# Mutating a nanobody against the type VI secretion tube protein Hcp

The target is the type VI secretion system tube protein Hcp from a Betaproteobacteria bacterium.

Target sequence: MATDIFLKIDGMKGEATDVNHKDEVELLGWSWGVSEALISSGAGGIVGGTPKIGNFVVSKHLDKASPRLLEACLTAKHINEVVLTQRRAAGGKFSFLTITLKDVLISSLGDSDTGADPRPTENVAFVFSKVIYEYVPQKPSGQPDTPLLLRWDVKTNKKFRGSIQ

Starting nanobody, numbered sequentially along the chain: QVQLQESGGGLVQAGGSLRLSCAASGSSIRNLIVGWYRQAPGKQRELVAHSLISGATIYADSVKGRFTISRDNAKNTVYLQMNSLKPEDTAVYYCNAIALEEDTGDEQYWGQGTQVTVSS

The two are predicted to dock like this:
Amino acid sequence: MATDIFLKIDGMKGEATDVNHKDEVELLGWSWGVSEALISSGAGGIVGGTPKIGNFVVSKHLDKASPRLLEACLTAKHINEVVLTQRRAAGGKFSFLTITLKDVLISSLGDSDTGADPRPTENVAFVFSKVIYEYVPQKPSGQPDTPLLLRWDVKTNKKFRGSIQ
Amino acid sequence: QVQLQESGGGLVQAGGSLRLSCAASGSSIRNLIVGWYRQAPGKQRELVAHSLISGATIYADSVKGRFTISRDNAKNTVYLQMNSLKPEDTAVYYCNAIALEEDTGDEQYWGQGTQVTVSS
């Protein structure tokens, strides 16, 4: 199933022309993961350790954001917010996944060209202090269902609620 | 605890417009998924719209293009602009918020509801 993937990066413009994602960065794909170190106890059980939060990695074509991303990586520039939005590409579409990264640095950027695609590809890895993960299920009717939410603070390894003010 | 108070309902002729407001207290809406649901007599409560924390908006197909959800974080208020109203939009409209709680996971909070009646 085809999907549209957009990345909004504070302070940087991409080349997207979508009416709802104008000037965002179009992605080819993304990858992110977490893991939990599980420990066998002396009593024979398994208990959880400390979670390890992976870097958020995106794949994109070279575009007008690329020099800004390169500069940000070289200078360790702080980026307030990066937002990934993913939606179905056709009919009745809505954004089923939104991932917001807070207090972001670029940990790596790599450009390559294999000659098989008319544009070079670029992989960018982000590190962040907070993540907000929003998923919108689809009902059998095709309508959106109630959204689901996780907000995680990487520094404290806990959920966070935000300030009252 | 999040508290929600709707206002702005009323009687309107078909083709008209209304703007619903939902004042929130107890938490900043910046940190919440906010939305609107509606329930007509004898029917189940149904989704109208959500505004995600990211700013992305989600609409039921029946209202898409006619209704707009928005928020004003400074006033801690959620809005629903309803245009080109139809008699089938007649319902009690409920403000909704989804917050993450440390102990229980996601919590939903609801307002008391405001009646919208669209006459033909």
């Amino acid at each position: 199933m085809a999907t549209d993937i957009f990345l909004k990066i504070d302070g940087m413009k991409g080349e997207a022309t979508d009416v709802n994602h104008k000037d965002e960065v179009e992605l080819l794909g993304w990858s992110w993961g977490v893991s939990e170190a599980l420990i066998s106890s002396g009593a024979g059980g398994i208990v959880g350790g400390t979670p390890k939060i992976g870097n958020f990695v995106v794949s994109k074509h070279l575009d007008k954001a690329s020099p800004r991303l390169l500069e940000a990586c070289l200078t360790a520039k702080h980026i307030n917010e990066v937002v990934l939005t993913q939606r179905r590409a056709a009919g009745g579409k809505f954004s089923f996944l939104t991932i917001t990264l807070k207090d972001v640095l670029i940990s790596s950027l790599g450009d390559s060209d294999t000659g098989a695609d008319p544009r070079p590809t670029e992989n960018v890895a982000f590190v962040f202090s907070k993540v907000i993960y929003e998923y919108v299920p689809q009902k059998p009717s095709g309508q959106p269902d109630t959204p689901l939410l996780l907000r995680w603070d990487v520094k404290t390894n806990k959920k966070f609620r935000g300030s009252i003010q | 605890q999040v508290q929600l108070q709707e206002s702005g309902g009323g009687l309107v002729q078909a083709g008209g417009s209304l703007r619903l407001s939902c004042a929130a207290s107890g938490s900043s809406i910046r940190n919440l998924i906010v939305g609107w649901y509606r329930q007509a007599p004898g029917k189940q409560r149904e989704l109208v719209a959500h505004s995600l924390i990211s700013g992305a908006t989600i609409y039921a197909d029946s209202v898409k293009g006619r209704f707009t959800i928005s928020r004003d974080n400074a006033k801690n208020t959620v809005y629903l602009q309803m245009n080109s109203l139809k008699p089938e939009d007649t319902a009690v409209y409920y403000c909704n918020a989804i917050a993450l709680e440390e102990d229980t996971g996601d919590e939903q909070y609801w307002g008391q509801g405001t009646q919208v009646t669209v006459s033909s």

All structures and outcomes here come from computational prediction, not from measurement.

1. I58R, in CDR2, is predicted to bind far worse than the starting nanobody. The original Ile58 rests against the target's Phe94, Val136 and Pro144. With arginine, the complex cannot be modelled reliably, so there are no new contacts to read. A long, charged side chain is probably a poor match for this nonpolar patch.

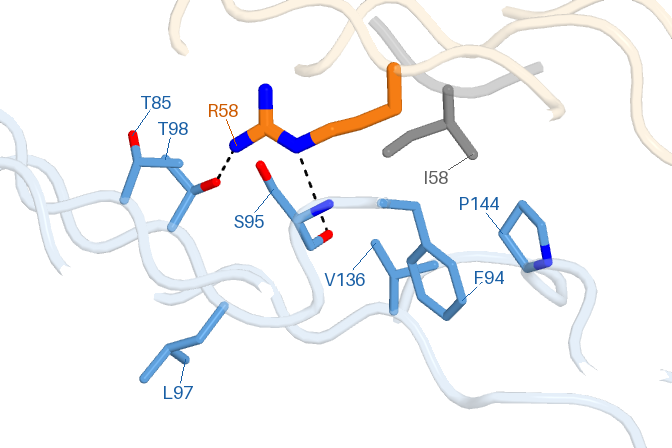
I58R near the target's Phe94, Val136 and Pro144, with the old side chain gray, the new one orange and target residues blue. Each close-up shows one of several predicted models, with close polar atoms joined by dashes; some don't hold up in repeat predictions, and the text doesn't count them.

2. E102H, in CDR3, ranks about level with the starting nanobody, which remains the current lead. Glu102 only grazes the target's Lys159, and histidine finds no lasting partner. Elsewhere, the binder's Asn31 loses its packing and a hydrogen bond with Arg151, and its Leu100 parts from Leu150, at no evident cost.

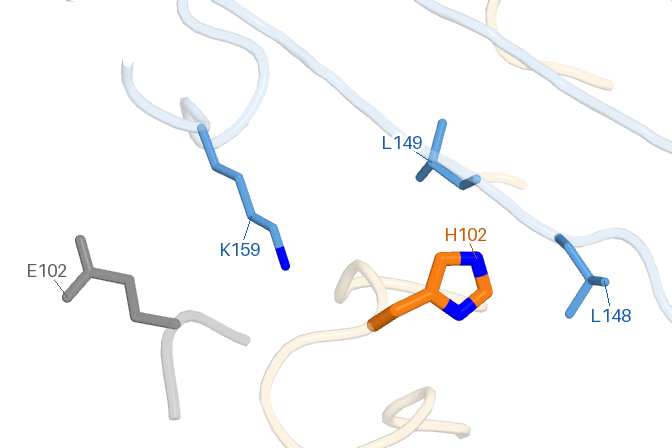
E102H, with the old binder laid onto the new pose, near the target's Leu148, Leu149 and Lys159.

3. L100D, in CDR3, is a better predicted binder and becomes the current lead. Leu100 lies against the target's Leu149, Leu150, Arg151 and Lys159. Aspartate stays in touch with both leucines and the lysine, while adding a salt bridge to Lys159 and a hydrogen bond to the Arg151 backbone. The neighboring Glu101 loses its salt bridge to the target's Arg161. A side chain with a polar end may suit this partly basic surface better than a pure hydrocarbon.

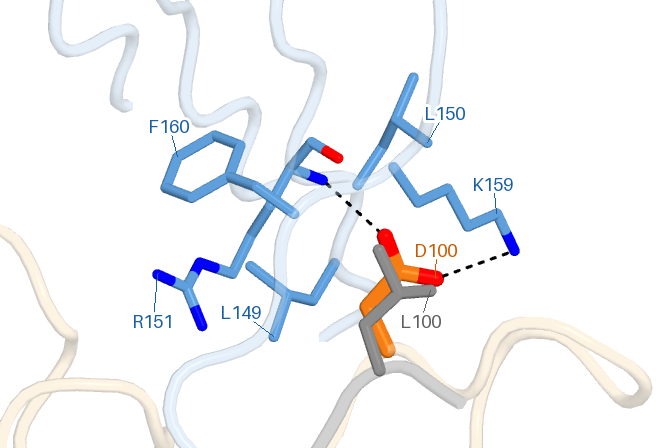
L100D beside the target's Leu149, Leu150, Arg151 and Lys159.

4. N31D, in CDR1, is computed to be favorable and joins L100D in the current lead. Asn31 contacts the target's Arg151 and Gly162 and hydrogen-bonds to the arginine. Aspartate, almost the same shape, trades that hydrogen bonding for a salt bridge with Arg151 and a hydrogen bond to the Gly162 backbone. The binder's Glu101 also regains its salt bridge to Arg161. Placing a negative charge against the arginine is the likely source of the gain.

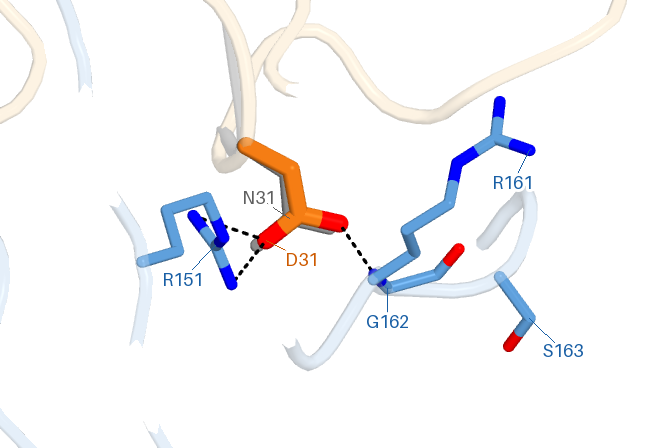
N31D beside the target's Arg151, Arg161 and Gly162.

5. D106N, in CDR3, ranks better and is carried forward with L100D+N31D. Before the mutation, Asp106 leans on the target's Leu148. Asparagine instead lies against Leu149 and hydrogen-bonds to its backbone, as Asp106 did in the starting nanobody. An amide can both donate and accept hydrogen bonds, so it may hold this strand more readily while keeping a charge away from the leucines.

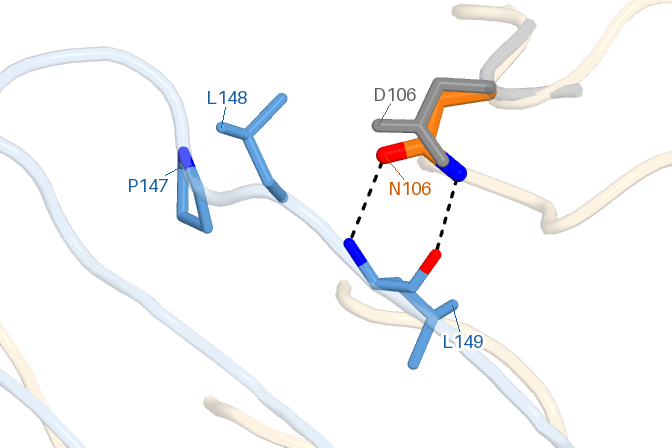
D106N beside the target's Pro147, Leu148 and Leu149.

6. Q108N, in CDR3, leaves predicted binding essentially unchanged and is not kept. Glutamine and the shorter asparagine both just brush the target's Thr146, so shortening the side chain gives up little. The hydrogen bond from the binder's Ser54 to the target's Thr98 disappears without a noticeable penalty.

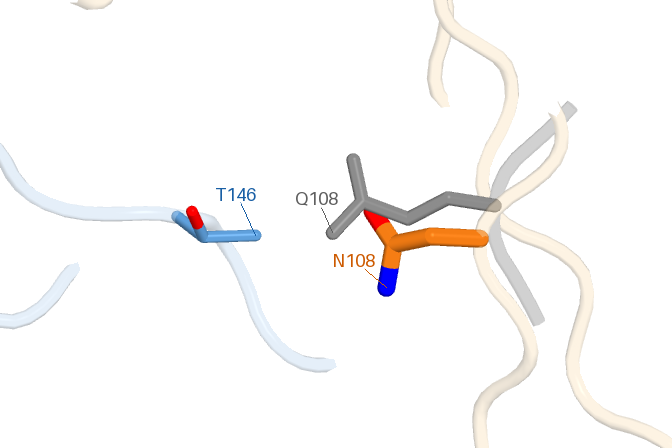
Q108N near the target's Thr146.

7. E102P is computed to be neutral, so the current lead stands. Proline exchanges the glutamate's faint contact with the target's Lys159 for packing against Arg161. Since histidine and the backbone-stiffening proline are both tolerated, this CDR3 position seems to contribute little.

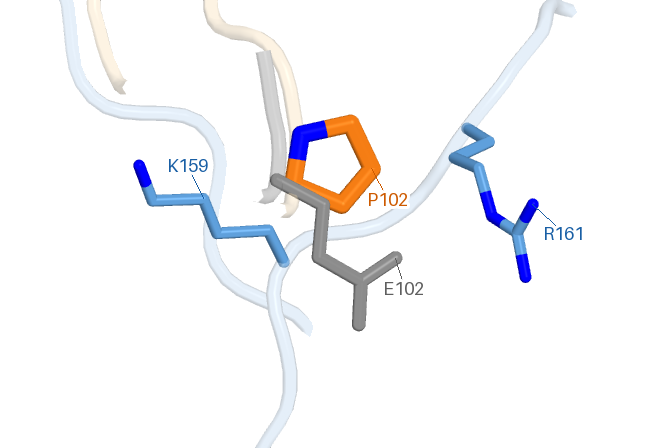
E102P near the target's Lys159 and Arg161.

8. D103E, in CDR3, ranks alongside the current lead and is set aside. Neither aspartate nor glutamate makes a persistent contact with the target. Lengthening the side chain by a methylene keeps the charge but brings it no partner.

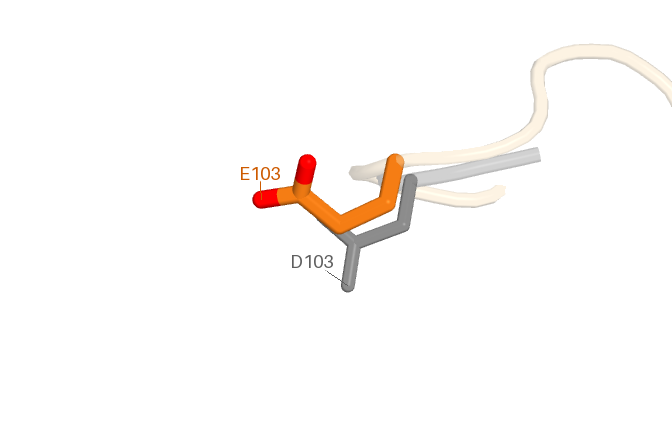
D103E, with no target residue close enough to be drawn.

9. T104S, the next position along CDR3, is predicted to bind about as well as the current lead and is not retained. Threonine and serine both lack a stable contact with the target, so the methyl group that distinguishes them has no apparent role at the interface.

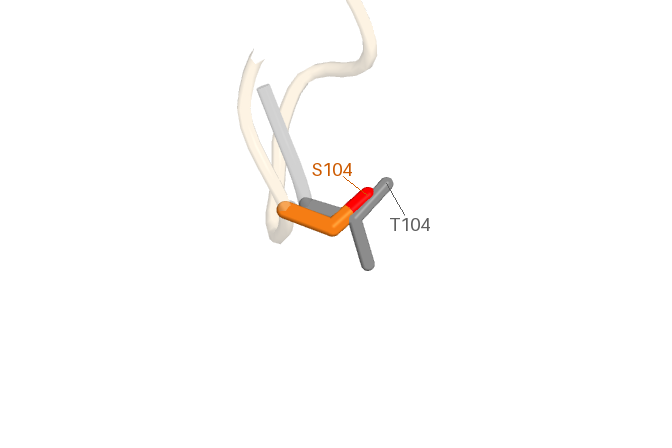
T104S, with no target residue near enough to appear.

10. D100Y is neither a better nor a poorer predicted binder, and Asp100 stays. Tyrosine gives up the salt bridge to the target's Lys159 and the hydrogen bond to the Arg151 backbone, but lies across Leu149, Leu150, Arg151 and Lys159. The binder's Asp31 shifts its hydrogen bond from the backbone of Gly162 to that of Ser163, Asn106 picks up Leu148, and Glu101 loses its backbone hydrogen bond to Lys159. A negative charge is therefore not essential at position 100. The broad ring may compensate through packing, although the contacts do not show why it matches aspartate when leucine, touching the same residues, fell short.

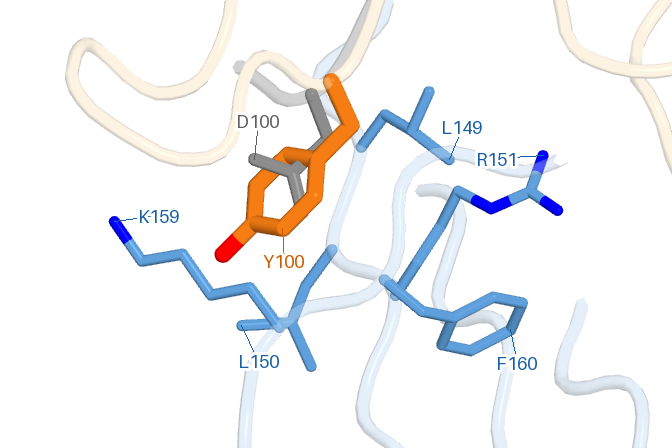
D100Y beside the target's Leu149, Leu150, Arg151 and Lys159.

11. N106F is computed to be unfavorable and is dropped. Asn106 touches the target's Leu149 and hydrogen-bonds to its backbone, whereas phenylalanine settles against Leu148 and does neither. The binder also loses the hydrogen bonds from Ser54 to Thr98 and from the Glu101 backbone to Lys159. Those have vanished in neutral mutants too, which makes the lost hold on Leu149 the likelier cause.

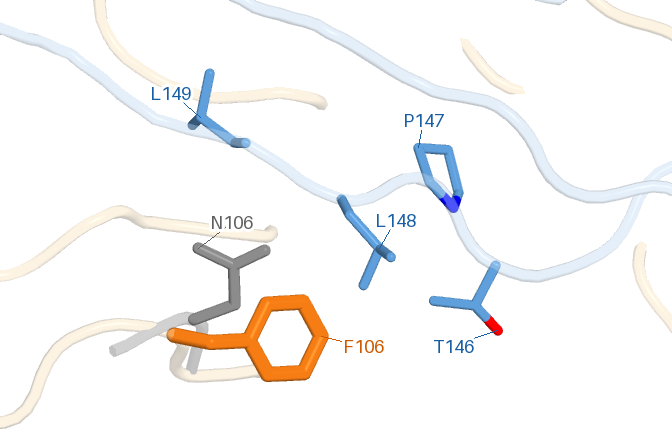
N106F beside the target's Pro147, Leu148 and Leu149.

12. E101K, in CDR3, makes no appreciable difference to the ranking and is not adopted. Reversing the charge removes the salt bridge to the target's Arg161, while the backbone hydrogen bond to Lys159 survives. The salt bridge appears dispensable, which fits L100D ranking better despite losing it.

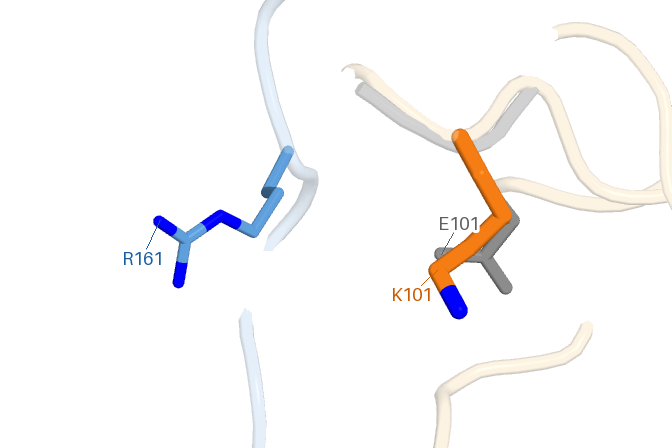
E101K near the target's Arg161.

13. I98V, in CDR3, is a poorer predicted binder, so the current lead keeps its isoleucine. Ile98 sits against the target's Pro147, but valine, one carbon smaller, only skims Thr146, Pro147 and Leu149. New contacts from the binder's Asn106 to Leu148 and from Gln108 to Thr146 do not make up the difference, and the hydrogen bond from Ser54 to Thr98 is again absent. Isoleucine's extra reach seems necessary for a snug fit against the proline.

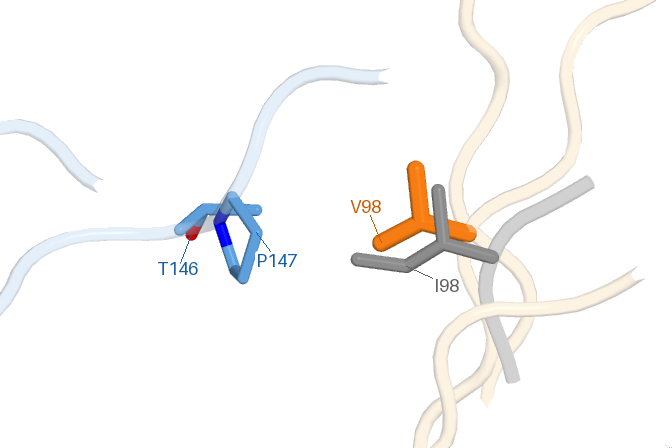
I98V near the target's Thr146 and Pro147.

14. A56Q, in CDR2, ranks about the same as the current lead and is left out. Ala56 has only slight contact with the target's Ser95 and Thr98. The longer glutamine reaches Thr85, while the binder's Ser54 loses its hydrogen bond to Thr98. There is evidently room for a larger side chain, but filling it brings no predicted gain.

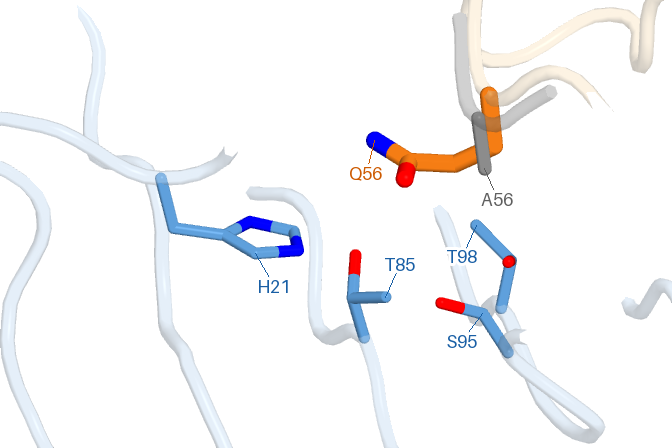
A56Q near the target's Thr85, Ser95 and Thr98.

15. I58F is predicted to bind on a par with the current lead, which retains Ile58. Isoleucine touches the target's Phe94, Ser95, Val136 and Pro144, and phenylalanine keeps only Phe94 and Pro144. The binder also loses the Tyr37 hydrogen bond to Thr146, the His50 contact with Pro147 and the Asp61 backbone hydrogen bond to Gln143. The contacts do not explain why these losses cost so little. Taken with I58R, the result suggests that nonpolar character matters more here than exact shape.

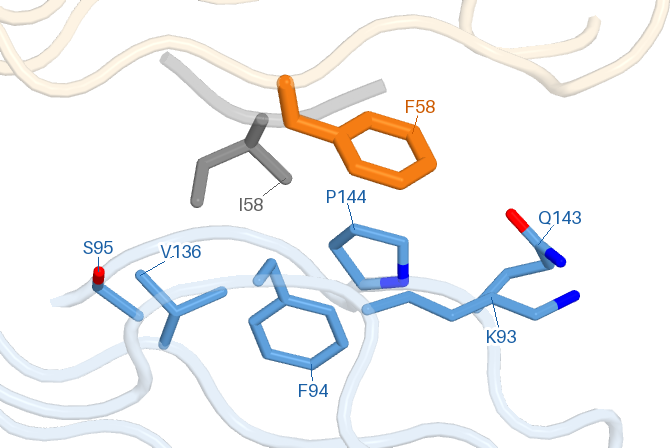
I58F beside the target's Phe94, Ser95, Val136 and Pro144.

16. N106L ranks worse and is discarded. Leucine is close to asparagine in size and touches the target's Leu148 as well as Leu149, but its side chain cannot hydrogen-bond to the Leu149 backbone. The binder's Ser54 also loses its hydrogen bond to Thr98. Aspartate, phenylalanine and leucine all lack the Leu149 hydrogen bond in these comparisons and all rank below asparagine, which points to that bond as the deciding feature.

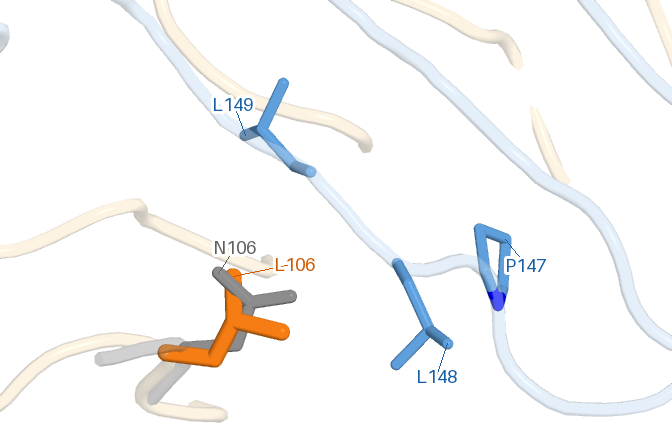
N106L beside the target's Pro147, Leu148 and Leu149.

The best design overall is N31D+L100D+D106N, which is predicted to bind far better than the starting nanobody and has a confidently modelled interface.

Final sequence: QVQLQESGGGLVQAGGSLRLSCAASGSSIRDLIVGWYRQAPGKQRELVAHSLISGATIYADSVKGRFTISRDNAKNTVYLQMNSLKPEDTAVYYCNAIADEEDTGNEQYWGQGTQVTVSS

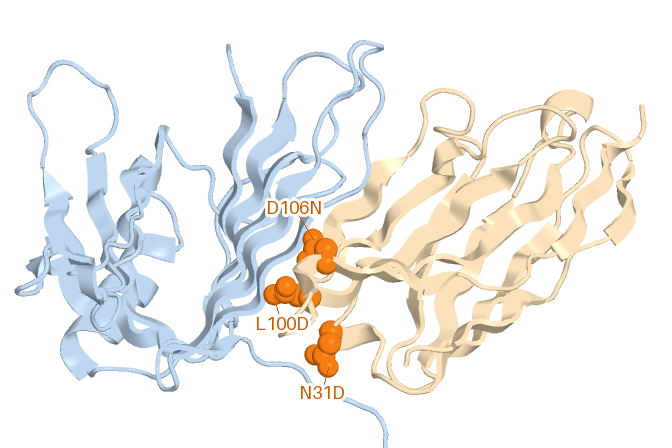
The whole final complex, with the target pale blue, the binder pale orange and the side chains of N31D, L100D and D106N as orange spheres.

On this target, the predictions favor a binder that combines nonpolar packing with a few well-placed polar groups. The packing comes from the binder's Ile33, Leu52, Ile53, Ile58 and Ile98, which together cover the target's Phe94, Ile132, Glu134, Val136, Pro144, Pro147 and Leu149. Of these, only positions 58 and 98 are tested: 58 favors a nonpolar side chain, either isoleucine or phenylalanine, and 98 favors isoleucine. The backbone hydrogen bonds from Ile53 and Ser54 to the target's Glu134, and the framework contacts of Tyr37, Leu47 and Asp61, are present at both start and finish but are not probed by mutation.

Among the polar groups, the predictions favor aspartate at binder position 31, facing the target's Arg151, and asparagine at 106, hydrogen-bonded to the Leu149 backbone. Position 100, beside the target's Lys159, does best with aspartate, with tyrosine about equal. The substitutions tried at 56, 101 to 104 and 108 make little difference. The predictions argue against arginine at 58, shortening 98 to valine, and replacing Asn106 with a hydrophobic residue, even though target leucines lie right beside it.